Side-chain replacements in a minibinder against EspC

The target was the excreted virulence factor EspC (Type VII ESX diderm) from Micromonospora.

Target sequence: MPPPDGLTEDQLKVATDALRKDAKEWLRWSHTLYTASQTAAGLTLRGGEMCVLSEMIGLPDLYAAVKQQAAELALAGAATFLDVSDALILAARYYDESDQNARQRLTPR

Starting binder sequence: MRRAARRFLERAKDKLEDLSDEATELKEELEEIGDDDGVEELIEVLDEVISVLDELIDAYEEIADEL

A model of the two together, with the target as the first chain:
């Protein structure tokens, strides 16, 4: 993704720093969702809790719904937020490489 | 992208609240049955489910507030 026309070196630096800062926030949020997914996935029924009464009230179905609708959804969110973080890092690296190439053309060694 | 993420978190939170309401209804029905040891054990299991759901709801709210 090339930088927009008209950006100065200082403006490009500010933009890439902002991208990296945003990426850190998305990564932190991804980790929070991942931890929540693990907490939900850790719910288990012990053998003594699997009785006729628990089946009559639908407890095993409730546990399955929690694992599917809470654990799996949080994990999918974590993966998505990680992808956003990665995309922001790649964009920042692209701008860094574009800036270095422009400086090399203007200030030969 | 932040607005879409906030909507995802709100939808996910709503689903967890629905599950928490279901678990609470089951707990209230069991409490009407009385003090049987098997019933008390199931109430404790439902309290654990509700506690876990509340933790996830809190996490979703915390992220949404920061977005």
């Amino acid at each position: 993704m090339p930088p927009p026309d008209g950006l100065t070196e200082d403006q490009l630096k500010v933009a890439t720093d902002a991208l990296r800062k945003d990426a850190k926030e998305w990564l932190r949020w991804s980790h929070t969702l991942y931890t929540a997914s693990q907490t939900a996935a850790g719910l288990t029924l012990r053998g003594g809790e699997m009785c006729v009464l628990s089946e009559m009230i639908g407890l095993p179905d409730l546990y399955a719904a929690v694992k599917q609708q809470a654990a799996e959804l949080a994990l999918a969110g974590a993966a998505t937020f990680l992808d956003v973080s990665d995309a922001l890092i790649l964009a920042a690296r692209y701008y860094d490489e574009s800036d270095q190439n422009a400086r090399q053309r203007l200030t030969p060694r | 992208m932040r607005r879409a993420a906030r909507r995802f978190l709100e939808r996910a939170k709503d689903k967890l609240e629905d599950l928490s309401d279901e678990a609470t209804e089951l707990k209230e029905e069991l409490e009407e049955i009385g003090d049987d040891d098997g019933v008390e054990e199931l109430i404790e299991v439902l309290d654990e489910v509700i506690s876990v759901l509340d933790e996830l709801i809190d996490a979703y709210e915390e992220i949404a507030d920061e977005l």

All structures and binding outcomes described here were computed predictions, and none was measured experimentally.

1. Leu19Ile + Glu66Ile + Leu67Ile was predicted to impair binding severely relative to the starting binder, the initial template. Binder Leu19 had rested against target Ala65 and Val66, and Leu67 against target Trp29. Glu66 had formed a salt bridge with target Arg28 and a hydrogen bond with Trp29, neither of which an isoleucine side chain can make. That loss may have mattered, but the design had no reliable pose and no replacement could be singled out.

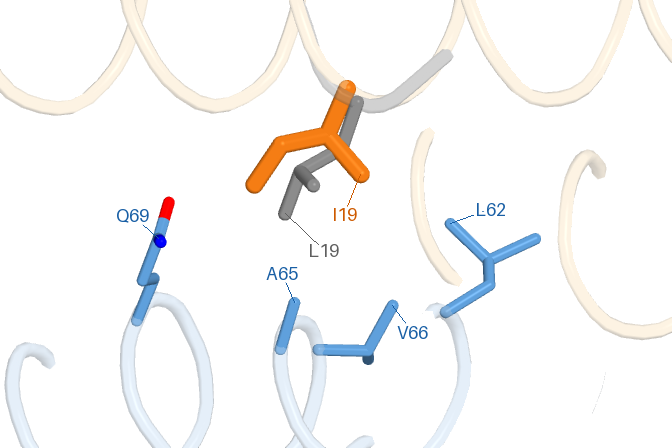
Leu19Ile, overlaid on the template's pose near target Ala65 and Val66, with the old side chain gray, the new one orange and target residues blue. Only one of the repeated predictions is pictured each time, with dashes for its possible hydrogen bonds; the text follows the consensus of the predictions, so the two can differ.

2. With Leu19Asn + Glu22Gln + Leu53Phe, predicted affinity was much lower, and the template was retained. Binder Leu19 and Leu53 had both lain against target Val66, and Glu22 against target Leu62. The model could not place the new design with confidence. A polar amide and a bulky ring may have been poor substitutes for leucine on this nonpolar patch.

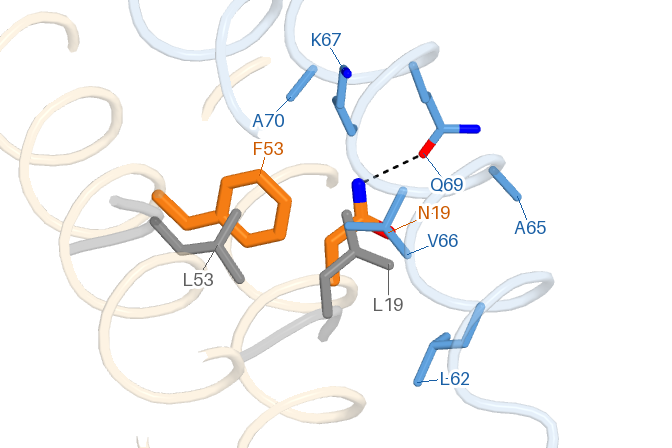
Leu19Asn and Leu53Phe beside target Ala65, Val66 and Ala70.

3. The design carrying Val52Glu + Leu56Val + Ile63Leu was expected to be a far weaker binder and was set aside. In the binder's second helix, Val52 had contacted target Thr39 and Leu43; Leu56 target Ala36, Thr39, Ala40 and Ala70; and Ile63 target Trp29, Thr32 and Leu33. No dependable complex emerged. Burying a charge at position 52 was a plausible cost, although it was not tested separately.

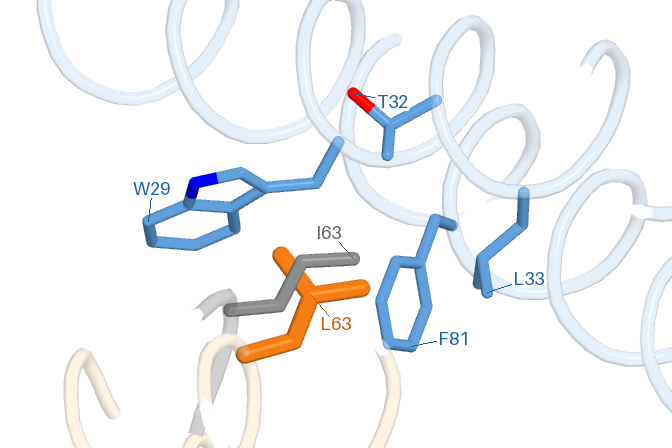
Ile63Leu among target Trp29, Thr32, Leu33 and Phe81.

4. Glu41Ser + Glu66Tyr + Leu67Phe lowered predicted affinity sharply, leaving the template unchanged. Serine removed a negative charge from binder position 41, close to target Glu49, which in principle should have eased repulsion. The other replacements, however, gave up the salt bridge to target Arg28 and put aromatic rings where the binder had met target Trp29. The resulting pose was too uncertain to separate these effects.

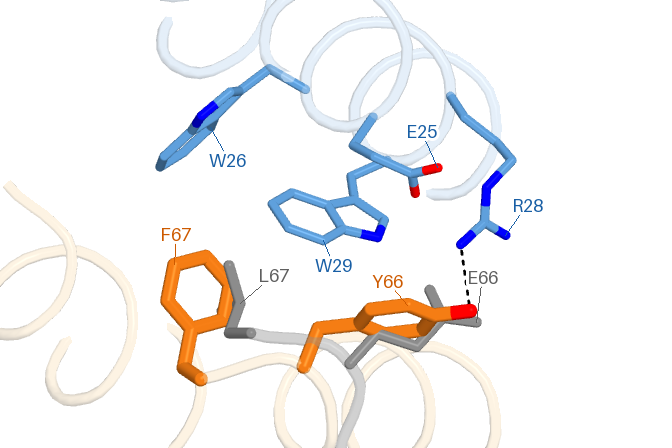
Glu66Tyr and Leu67Phe near target Trp26, Arg28 and Trp29.

5. Leu67Tyr alone was predicted to impair binding greatly and was not adopted. The binder's terminal leucine had packed against target Trp29, whereas the tyrosine design lacked a trustworthy pose. Together with the earlier designs containing isoleucine or phenylalanine here, this suggested a need for the particular shape of leucine, although only tyrosine was tested in isolation.

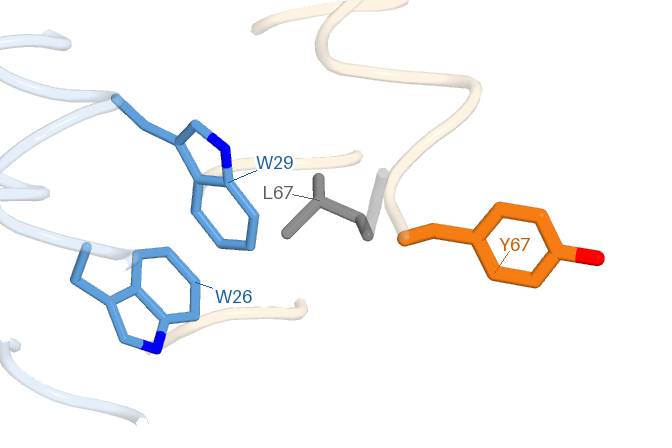
Leu67Tyr, superimposed on the template's pose beside target Trp26 and Trp29.

6. Glu48Tyr was expected to give a much weaker binder, so the template stood. Tyrosine touched target Leu43 in the binder's second helix position where glutamate had done the same, and binder Leu9 gained a contact with target Phe81. These contacts did not explain the decline.

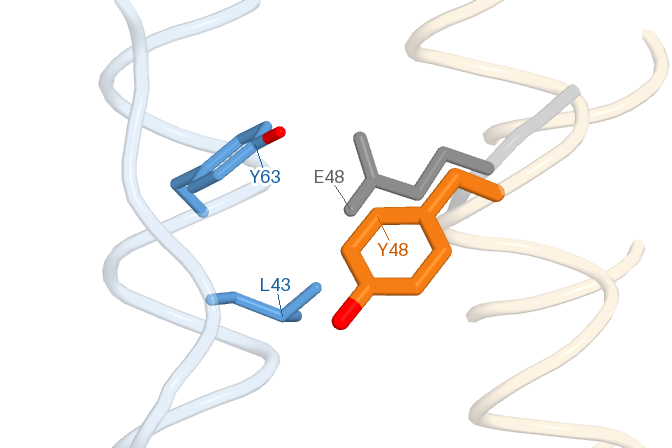
Glu48Tyr with target Leu43 and Tyr63.

7. Predicted affinity was higher with Gly38Glu, and this design became the template. Glycine, in the binder's second helix, had made no consistent contact with the target. Glutamate packed against target Leu53, and binder Val49 additionally reached target Leu43. The benefit may have come from the nonpolar stem of glutamate covering the leucine, and perhaps from its greater helix-forming tendency than glycine.

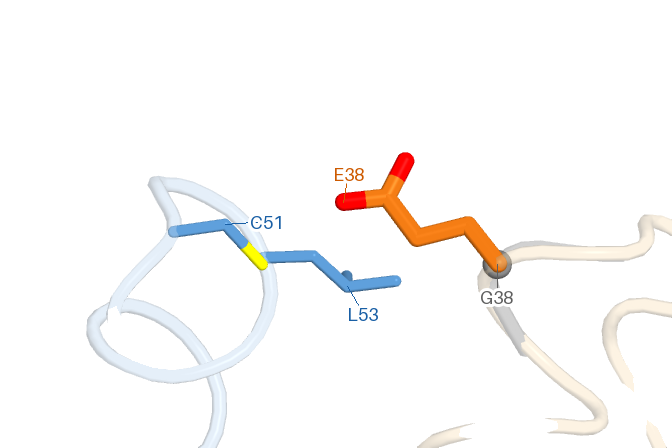
Gly38Glu beside target Cys51 and Leu53.

8. Lys15Val + Val45Asp + Tyr60Phe was predicted to improve binding, and all three replacements were carried forward. Binder Lys15 had only grazed target Gln69 and Leu73, whereas valine packed against both. Asp45 traded valine's contacts with target Glu49, Leu59 and Tyr63 for a salt bridge to target Arg46. Phe60 kept tyrosine's contact with target Leu33 and added Ala74. Elsewhere, binder Leu26, Leu46 and Leu67 gained target Leu62, Leu59 and Trp26, respectively, while Leu56 lost target Thr39. Better nonpolar packing and charge pairing could both have contributed.

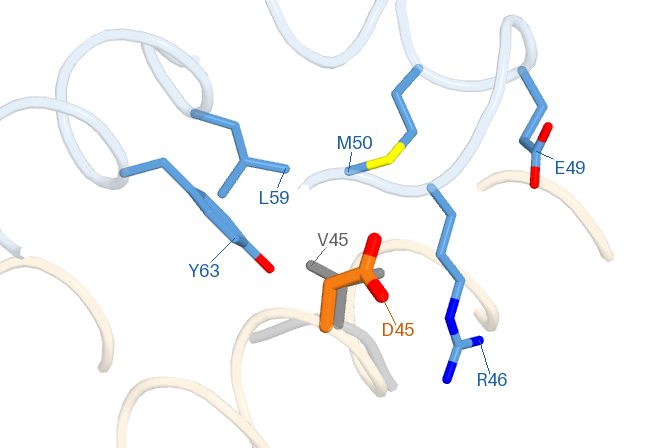
Val45Asp near target Arg46, Glu49, Leu59 and Tyr63.

9. The Met1Ser + Thr24Glu + Leu42Val design was expected to be a weaker binder and did not displace the template. Binder Met1 had covered target Trp26 and Val84, but serine merely brushed Trp26. Val42 kept target Leu53 while losing leucine's contacts with Met50 and Ser54. Binder position 24 had no persistent target contact in either form. Other contacts shifted in both directions, but the shortening of two hydrophobic side chains was the likeliest explanation.

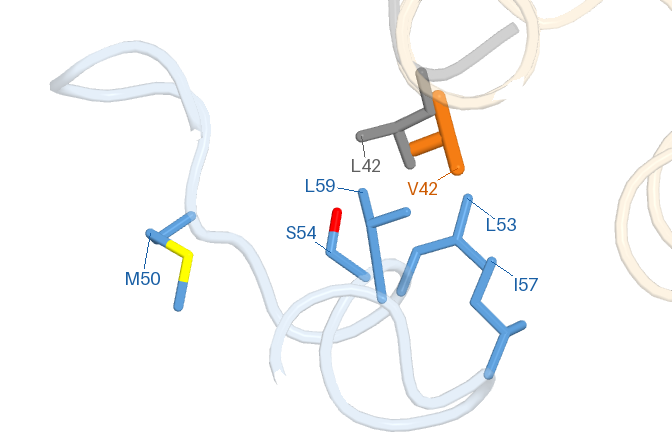
Leu42Val with target Met50, Leu53 and Ser54.

10. Leu9Arg + Leu19Asn + Ala59Asn brought a steep fall in predicted affinity and was discarded. Binder Leu9 had lain against target Phe81 and Leu19 against target Ala65 and Val66, while Ala59 scarcely reached target Thr32. No binding arrangement was predicted with confidence. As in design 2, which shared Leu19Asn, placing polar groups against nonpolar surface was a likely but unisolated cause.

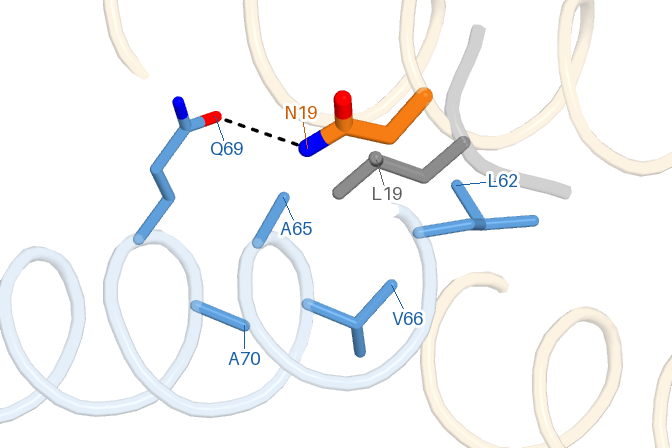
Leu19Asn near target Ala65, Val66 and Gln69.

11. For Phe8Tyr + Val49Ile + Leu56Val, predicted affinity was higher, and the design was taken as the new template. Binder Phe8 had packed against target Leu73 and Gly77; tyrosine instead hydrogen-bonded to the Leu73 backbone. The longer Ile49 kept target Tyr63 and added Leu45 and Val66, while the shorter Val56 kept target Ala36 but lost Ala70. Binder Ala12 and Leu16 also gained target Leu73, and Leu19 gained Gln69. These additions apparently outweighed the losses, which included the salt bridge from binder Asp45 to target Arg46. Leu56Val, also present in design 3, was thus acceptable in this setting, although its own effect remained unknown.

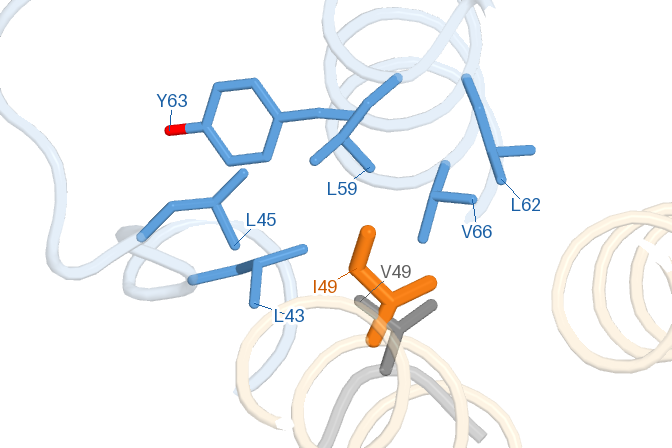
Val49Ile among target Leu45, Tyr63 and Val66.

12. Ala12Ile + Glu38Tyr + Glu48Phe was predicted to impair binding strongly, and the template was kept. Binder Glu38 had contacted target Cys51 and Leu53, but tyrosine found no stable partner. Ile12 touched target Leu73 as alanine had, yet binder Leu16 and Phe60 lost that residue, possibly through crowding. Phe48 packed against target Leu43, which glutamate had by then only skimmed. As in design 6, an aromatic ring at position 48 accompanied a large decline despite making contact.

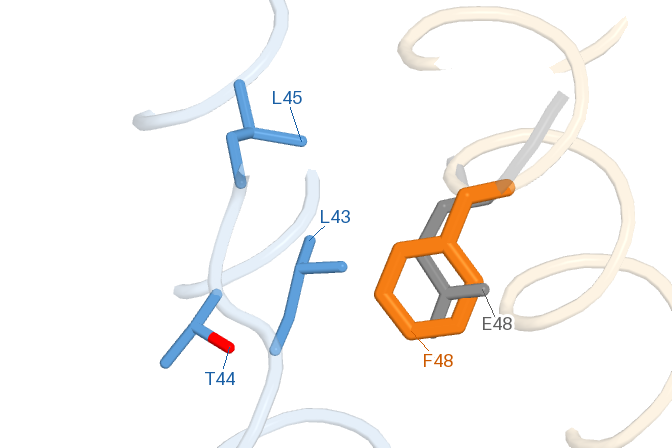
Glu48Phe beside target Leu43, Thr44 and Leu45.

13. A much weaker binder was expected from Met1Phe + Leu9Ile + Val52Tyr, and none of these replacements was retained. Binder Phe1 preserved methionine's contacts with target Trp26 and Val84, but Ile9 largely lost leucine's packing on target Phe81. Tyr52 kept target Thr39 and Leu43 while losing Ala40. Binder Glu44 and Asp45 also lost their salt bridge and backbone hydrogen bond, respectively, to target Arg46. The large ring at position 52 may have pushed this stretch of helix away from the target.

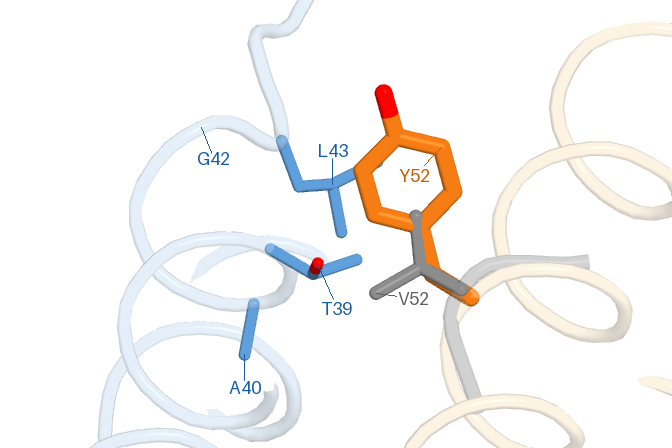
Val52Tyr with target Thr39, Ala40 and Leu43.

14. Glu44Trp left predicted affinity essentially unchanged, so the template remained. Binder Glu44 had formed a salt bridge with target Arg46, whereas tryptophan made no lasting target contact. Elsewhere, binder Leu9 gained target Leu33. The salt bridge therefore seemed to contribute little, as is common for ion pairs exposed to water, unless the new packing offset its loss.

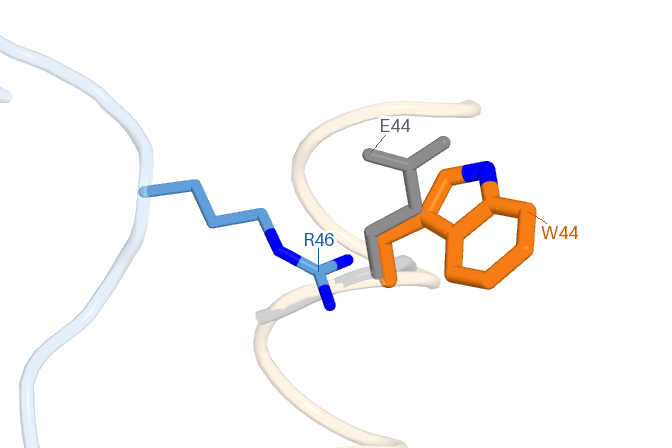
Glu44Trp near target Arg46.

15. The combination Glu22Leu + Val56Met + Ile63Phe was predicted to impair binding heavily and was dropped. Binder Glu22 had contacted target Leu62, Val56 target Ala36, and Ile63 target Trp29, Thr32, Leu33 and Phe81. The design could not be positioned reliably. The larger side chains at 56 and 63 may have overfilled their sites, but the individual effects were unresolved.

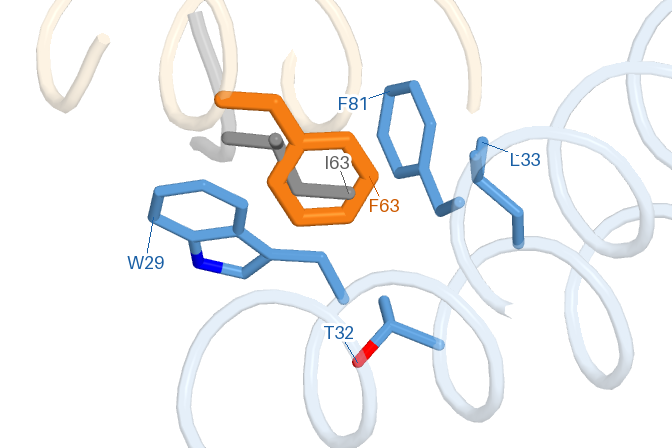
Ile63Phe amid target Trp29, Thr32, Leu33 and Phe81.

16. With Ala12Ser + Glu55Arg + Phe60Leu, predicted affinity was about the same, and the template was not changed. Binder Ser12 maintained alanine's contact with target Leu73. Arg55 still packed against target Thr39 but lacked glutamate's hydrogen bond to it. Leu60 only lightly touched target Leu33, whereas phenylalanine had packed against Leu33, Leu73 and Ala74. Binder Tyr8 gained packing on target Leu73, so the lost interactions were either minor or compensated.

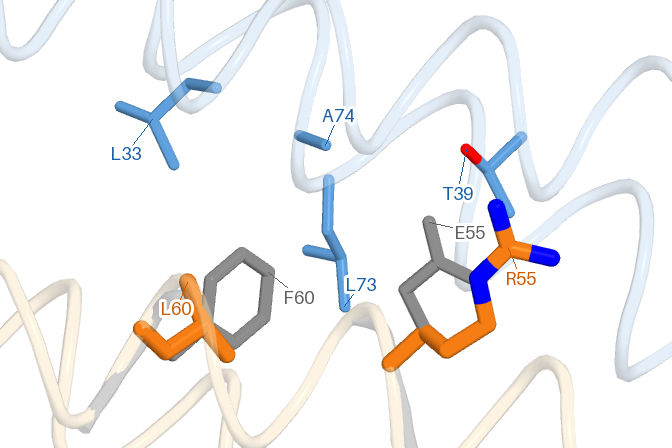
Phe60Leu and Glu55Arg with target Leu33, Thr39, Leu73 and Ala74.

The best design overall was design 11, which carried Phe8Tyr + Lys15Val + Gly38Glu + Val45Asp + Val49Ile + Leu56Val + Tyr60Phe. Its interface was modelled with confidence, and its predicted affinity was far higher than that of the starting binder.

Final binder sequence: MRRAARRYLERAKDVLEDLSDEATELKEELEEIGDDDEVEELIEDLDEIISVLDEVIDAFEEIADEL

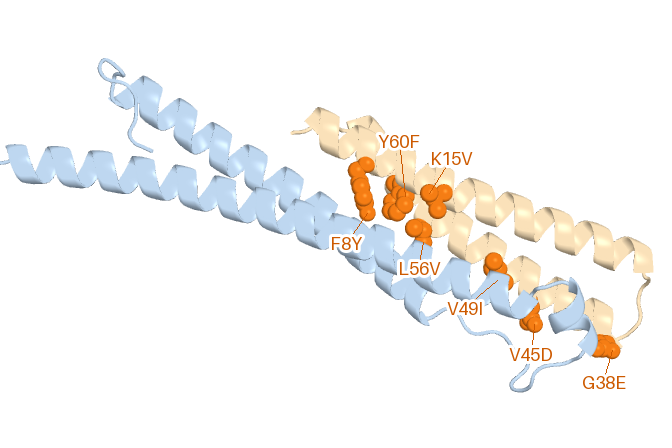
The complete final complex, with the target pale blue, the binder pale orange and side chains that differ from the start shown as orange spheres.

For this target, the predictions favored a largely nonpolar face of well-fitted side chains across both binder helices. The first helix supplied Met1 against target Trp26 and Val84, Leu9 against target Phe81, and Leu19 against target Ala65 and Val66. Around target Leu73, the favored binder had a hydrogen-bonding Tyr8, a small residue at 12, Val15 and Leu16. The second helix supplied Leu42 against target Leu53, Ile49 against target Tyr63 and Val66, compact valines at 52 and 56 facing target Ala40 and Ala36, and Ile63 and Leu67 against target Trp29.

Among the binder's acidic residues, the predictions favored Glu38 beside target Leu53, the only improvement isolated in a single replacement. Glu66, paired with target Arg28, appeared worth keeping, and Asp45 offered a hydrogen bond to the target Arg46 backbone. Binder positions 44, 55 and 60 seemed more tolerant.

The clearest replacements to avoid were tyrosine at binder positions 48 and 67, each strongly disfavored on its own. With less certainty, because they came in combinations, the predictions also argued against polar residues at 9, 19 and 52, shorter side chains at 1 and 42, and aromatic rings at 38, 52, 53 and 63.